Nanobody mutations against a benzene/toluene dioxygenase ferredoxin subunit

The target was the benzene/toluene dioxygenase ferredoxin subunit from Nevskiaceae.

Target sequence: MGQRIHACNVQELADGEKRVVANAPLALAVCRVKDEWFAFENNCTHEDFPLTEGAVDGTEIECALHGARFCLRTGEIRAVPASCPIRVFPVHVNGDAVYVELP

Starting nanobody, numbered sequentially along the chain: QVQLVESGGGVVQPGRSLRLSCAASGFTYSPVSMGWYRQAPGKQRELVASIPIIYSVIYYADSVKGRFTISRDNSKNTMYLQMNSLKPEDTAVYYCAKTVRLLDGPFAMYWGQGTQVTVSS

All structures and binding effects described here were computed, not measured.

1. Ser33Ile in CDR1 was paired with Tyr59Arg in CDR2. Ser33 had grazed target Asp48, while Tyr59 lay against target Phe49 and hydrogen-bonded to Glu53. The pair was predicted to destabilize the complex severely, so the starting design remained the incumbent. No reliable binding mode emerged, and neither mutation could be blamed alone.

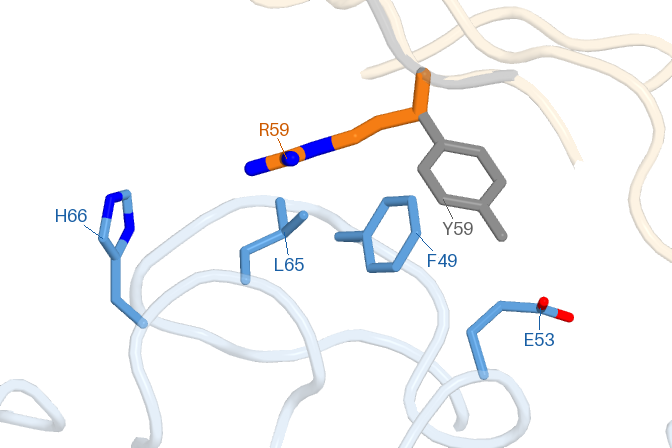
Tyr59Arg is overlaid on the incumbent's pose, with the old side chain gray, the new one orange, and target Phe49, Glu53, Leu65 and His66 blue. Only one of the repeated predictions is pictured each time, with dashes for its possible hydrogen bonds; the text goes by what most predictions agree on, which may be fewer bonds.

2. Thr99Ser removed a methyl group from a CDR3 residue that brushed target Ala27 and Asn43. The mutant underperformed badly in silico and could not be placed with confidence. Such faint contacts did not explain the loss, though threonine's branched side chain may have braced the loop.

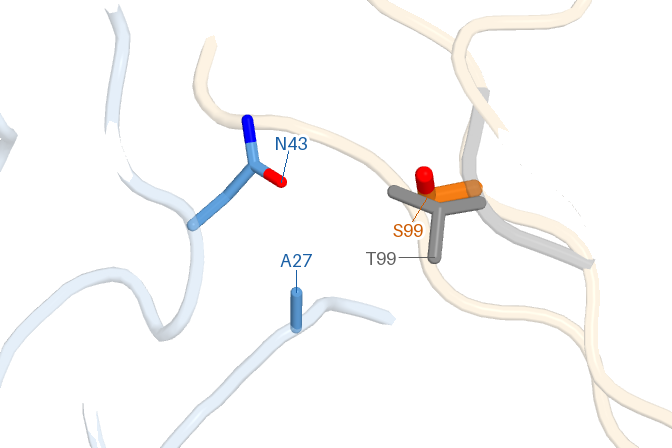
Thr99Ser is shown beside target Ala27 and Asn43.

3. Tyr59Asn replaced the ring that met target Phe49 and Glu53, and Ala108Arg changed a CDR3 residue skimming target Pro25, Leu26 and Ala27. Affinity was expected to fall sharply. The bound structure was uncertain, but a long, charged arginine plausibly suited that nonpolar loop poorly.

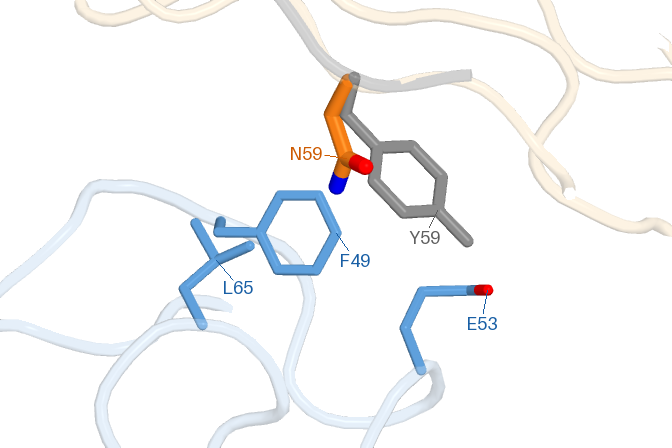
Tyr59Asn is overlaid on the incumbent's pose near target Phe49, Glu53 and Leu65.

4. Tyr59Asp altered the same tyrosine, alongside Phe107Tyr in CDR3. Phe107 had rested on target Glu41 and Asn43, its backbone hydrogen-bonded to Ala27 and Glu41. The combination was predicted to be highly damaging and gave no dependable structure. Repulsion between the aspartate and target Glu53, or a poorly accommodated hydroxyl at 107, could have contributed.

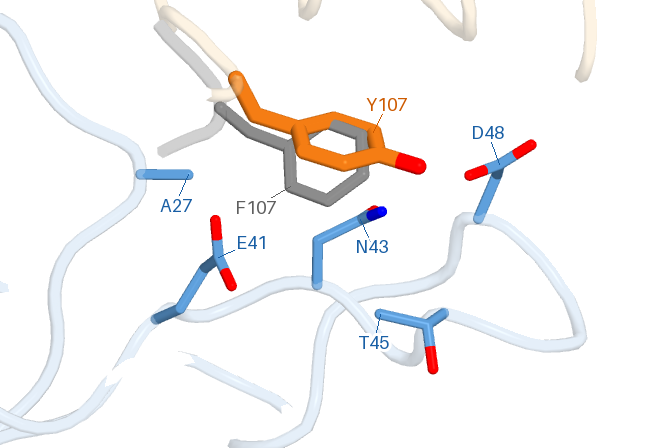
Phe107Tyr is superimposed on the incumbent's pose among target Ala27, Glu41 and Asn43.

5. Ser50Asp changed a CDR2 residue lightly touching target Phe49, and Thr99Gly removed the side chain near target Ala27 and Asn43. Strong destabilization was predicted, with no credible bound arrangement. Glycine may have loosened CDR3, and added negative charge may have been unwelcome near this acidic surface.

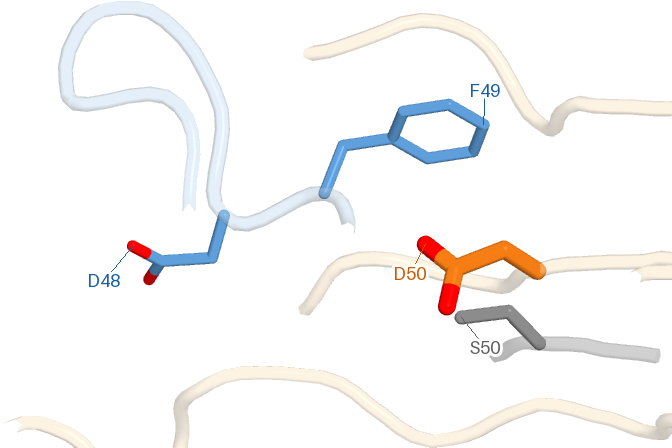
Ser50Asp appears with target Asp48 and Phe49.

6. Arg101Leu and Asp104Ser neutralized CDR3 residues in marginal contact with target Asp48 and Arg87, respectively. This mutant greatly underperformed in silico. Its placement was unresolved, but each old residue had faced an opposite charge, so lost electrostatic attraction was a possible cause.

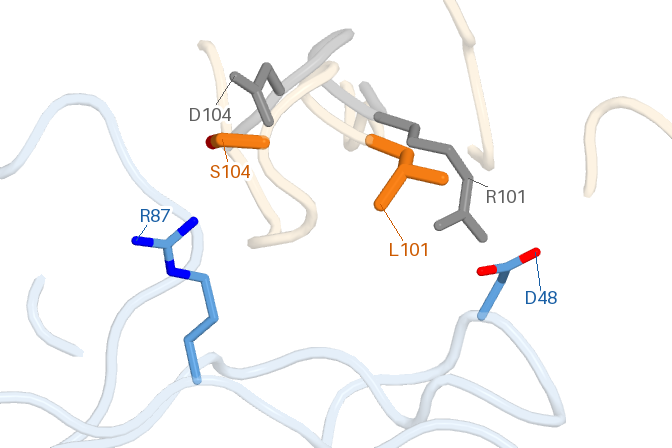
Arg101Leu and Asp104Ser are overlaid on the incumbent's pose by target Asp48 and Arg87.

7. Pro106Tyr replaced a CDR3 proline that sat against target Leu26 and Arg87. It was expected to enhance affinity, and the mutant became the incumbent. Tyrosine kept those contacts and also reached target Phe89 and Pro103, probably covering nonpolar surface beyond proline's reach.

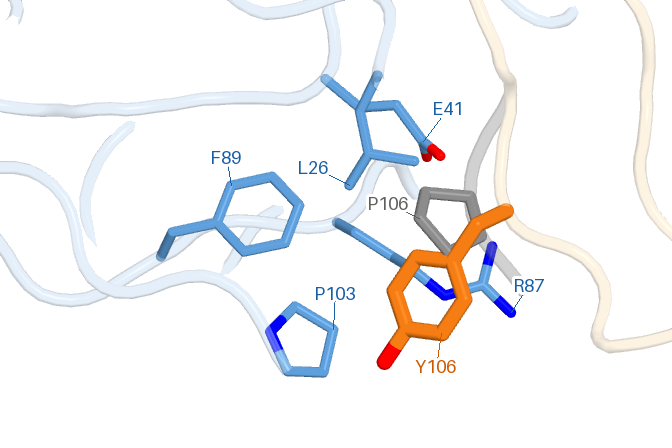
Pro106Tyr is shown with target Leu26, Arg87, Phe89 and Pro103.

8. Gly105Trp and Phe107Lys came together in CDR3. The glycine's backbone had hydrogen-bonded to target Arg87, while the phenylalanine engaged target Ala27, Glu41 and Asn43. The pair was predicted to be very damaging, leaving no trustworthy model of the complex. Tryptophan may have distorted the loop, or lysine may have packed poorly despite the nearby glutamate.

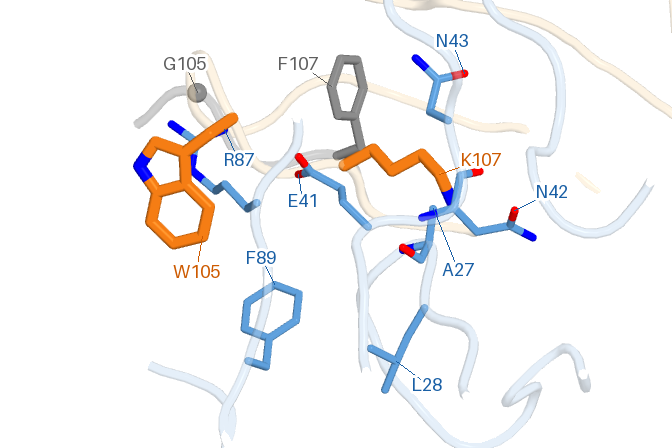
Gly105Trp and Phe107Lys are laid onto the incumbent's pose near target Ala27, Glu41, Asn43 and Arg87.

9. Phe107Leu alone exchanged the ring against target Glu41 and Asn43 for a smaller aliphatic group. It was predicted to stabilize the complex and was carried forward. Leucine retained that packing and the backbone hydrogen bond to target Ala27, and now nestled against Ala27 too. Binder Arg101 gained a salt bridge to target Glu41, and binder Met109 gained contact with target Leu26, suggesting that less bulk let CDR3 settle more snugly.

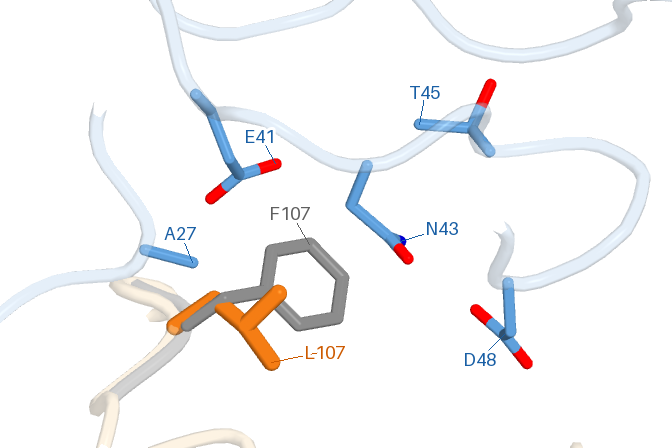
Phe107Leu appears among target Ala27, Glu41 and Asn43.

10. Tyr59Asn, now by itself, replaced the residue that touched target Phe49 and hydrogen-bonded to Glu53. It was predicted to be tolerated, with no clear gain, and the incumbent stayed. Asparagine contacted target Phe49 and Leu65. Binder Gln44 gained a hydrogen bond to the backbone of target Lys18, while binder Tyr55 lost its hold on target His46 and Glu47. This tolerance cast suspicion on Ala108Arg in mutant 3, although the backgrounds differed.

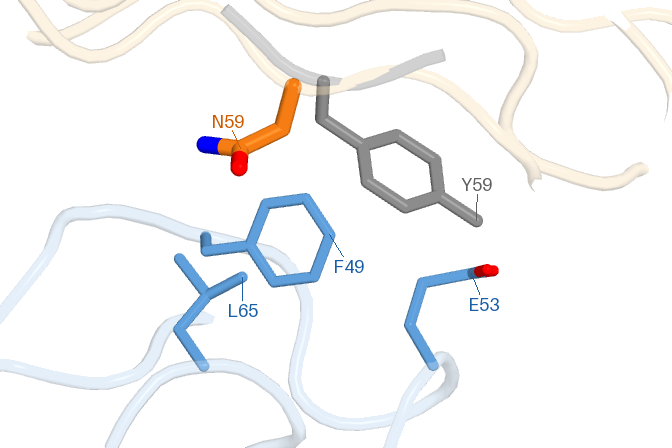
Tyr59Asn is shown beside target Phe49, Glu53 and Leu65.

11. Pro52Tyr, at a CDR2 position grazing target Glu47 and Asp48, accompanied Tyr59Asn beside target Phe49 and Glu53. Together they were expected to reduce affinity drastically, and no convincing binding mode was found. Since Tyr59Asn alone had been neutral, the likelier culprit was tyrosine at 52, perhaps through crowding.

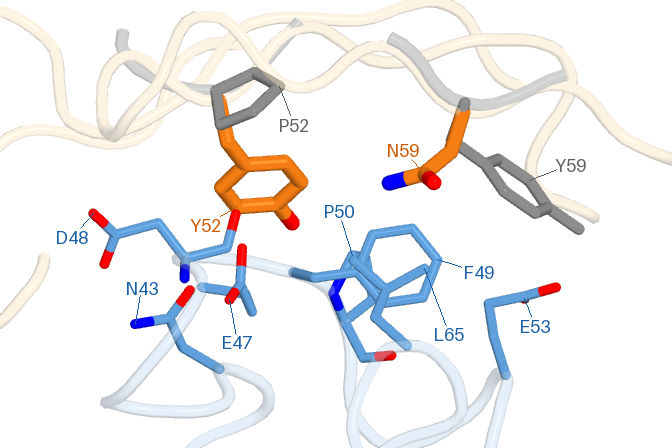
Pro52Tyr and Tyr59Asn are overlaid on the incumbent's pose with target Glu47, Asp48, Phe49 and Glu53.

12. Ile54Lys changed a CDR2 residue with no consistent target contact, and Ala108Tyr enlarged the one skimming target Pro25, Leu26 and Ala27. The mutant outperformed the incumbent in silico, and both mutations were kept. Tyrosine lay against target Pro25 and Leu26, lysine just reached target Asp48, and binder Met109 lost contact with target Leu26. Better nonpolar coverage and charge complementarity could both have helped.

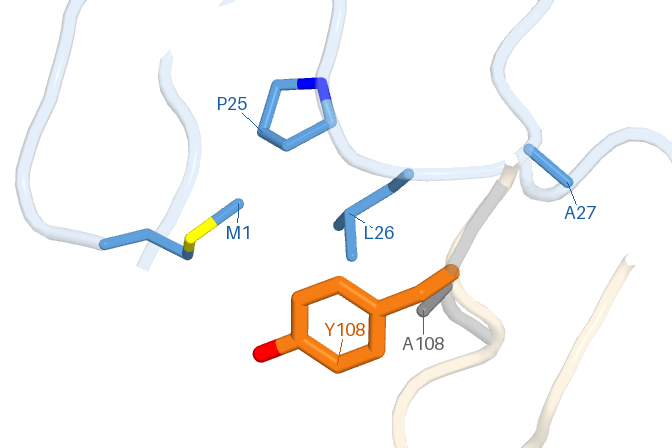
Ala108Tyr appears with target Pro25, Leu26 and Ala27.

13. Tyr106Val shortened the residue spanning target Leu26, Arg87, Phe89 and Pro103. It came with Met109Leu, at a CDR3 position that touched target Ala27 and shared a backbone hydrogen bond with Pro25. The complex was predicted to be much less stable. Leucine preserved methionine's contacts and added target Leu26, but valine kept only Leu26. Binder Tyr108 and Trp111 also lost contact with target Leu26 and Val20, respectively. The missing aromatic ring was a likely cause, though it was not isolated.

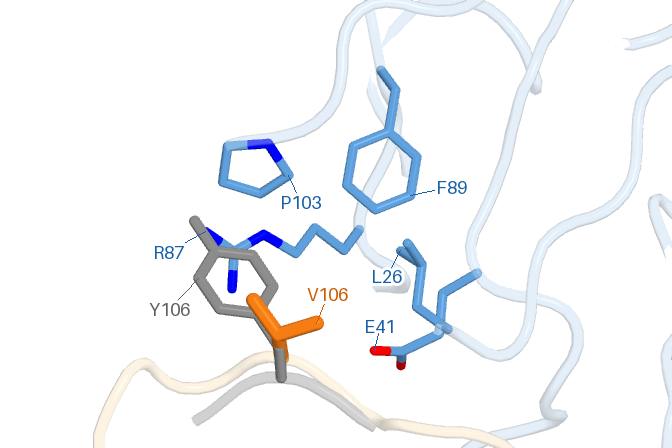
Tyr106Val is shown among target Leu26, Arg87, Phe89 and Pro103.

14. Pro52Asn replaced a proline that by now rested on target Asp48. Predicted affinity was essentially unchanged, and proline was retained. Asparagine hydrogen-bonded to the backbone of target Glu47, but binder Tyr55 lost its contact with that residue and its hydrogen bond to the backbone of target His46. The effects may have cancelled.

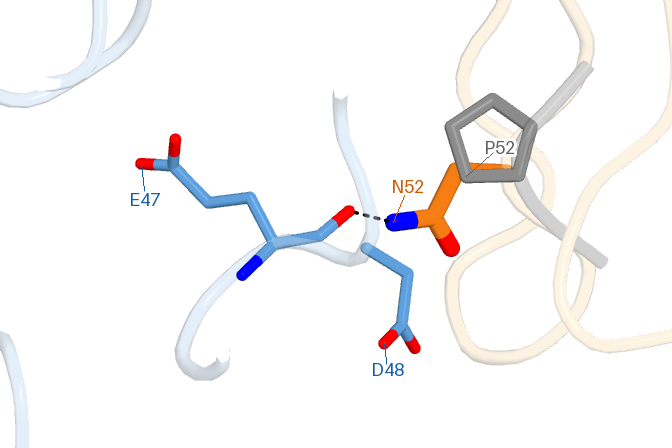
Pro52Asn appears beside target Glu47 and Asp48.

15. Tyr108Met swapped the ring on target Pro25 and Leu26 for a flexible chain. It underperformed in silico. Methionine touched the same residues, and binder Asp104 even gained a backbone hydrogen bond to target Arg87, so the contacts did not explain the decline. A flat ring may simply have fitted the proline better.

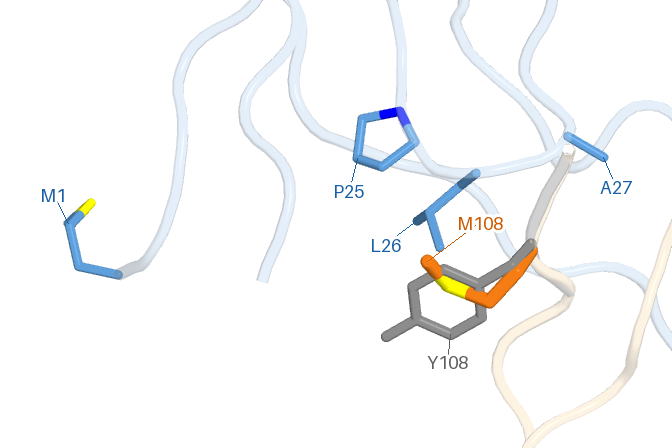
Tyr108Met is shown with target Pro25, Leu26 and Ala27.

16. Tyr106Trp enlarged the ring against target Leu26, Arg87, Phe89 and Pro103, while Met109Gln made the residue by target Pro25 and Ala27 more polar. The pair was expected to reduce affinity. Both positions kept their partners, leaving the cause unclear, though excess bulk or a partly buried amide was possible.

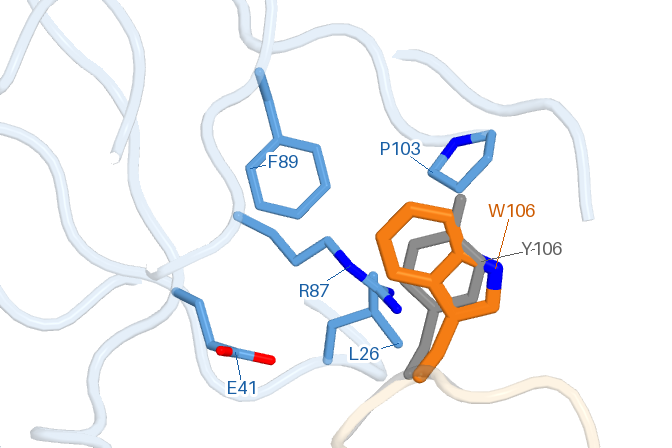
Tyr106Trp appears with target Leu26, Arg87, Phe89 and Pro103.

17. Tyr108Thr put a short, polar side chain in place of the ring covering target Pro25 and Leu26. It was predicted to be severely damaging. Threonine traded that packing for a hydrogen bond to the backbone of target Pro25. Binder Arg101 lost its salt bridge, and binder Arg45 and Leu107 no longer packed against target Ala22 and Ala27, respectively. The ring had apparently helped seat the wider interface.

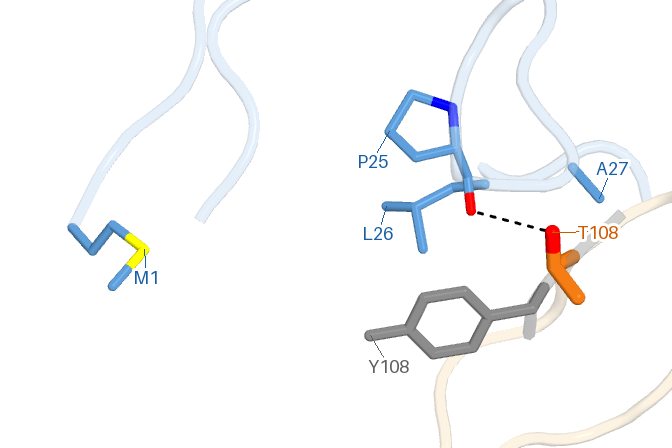
Tyr108Thr is shown beside target Pro25, Leu26 and Ala27.

The best design overall was mutant 12, carrying Ile54Lys, Pro106Tyr, Phe107Leu and Ala108Tyr. It far outperformed the start in silico, and its interface was modelled with confidence.

Final sequence: QVQLVESGGGVVQPGRSLRLSCAASGFTYSPVSMGWYRQAPGKQRELVASIPIKYSVIYYADSVKGRFTISRDNSKNTMYLQMNSLKPEDTAVYYCAKTVRLLDGYLYMYWGQGTQVTVSS

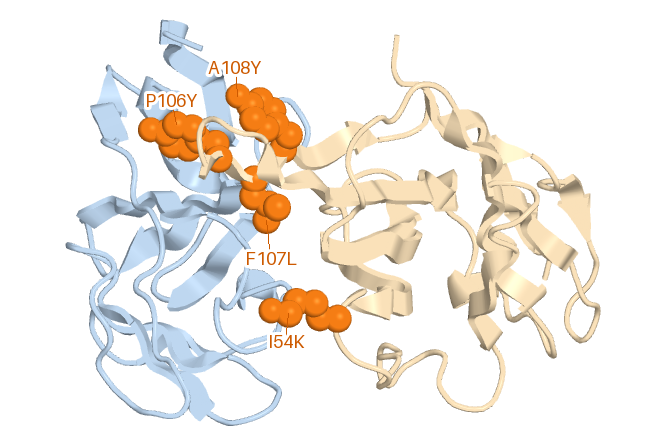
The whole final complex is shown with the target pale blue, the binder pale orange, and side chains that differ from the start as orange spheres.

Against this target, the predictions favored an interface built around binder positions 106 to 109. Tyrosine suited 106, spanning target Leu26, Arg87, Phe89 and Pro103. Leucine was preferred to phenylalanine at 107, and tyrosine at 108 covered target Pro25 and Leu26. The backbones of binder Leu107 and Met109 paired with those of target Ala27 and Pro25. Nearby, binder Arg101 bridged to target Glu41, and binder Gly105 hydrogen-bonded to target Arg87.

Outside CDR3, binder Val32, Leu47, Pro52, Tyr55 and Tyr59 lined the target's His46 to Glu53 stretch, while framework Gln44, Arg45 and Trp111 met target Arg19, Val20 and Ala22. Of these binder positions only 52 and 59 were varied, and each tolerated asparagine. The predictions argued against shrinking Thr99 or giving up the ring at 108. Less certainly, because the evidence came from paired mutations, they also disfavored a small residue at 106, bulk at 52 or 105, and positive charge at 107 or 108.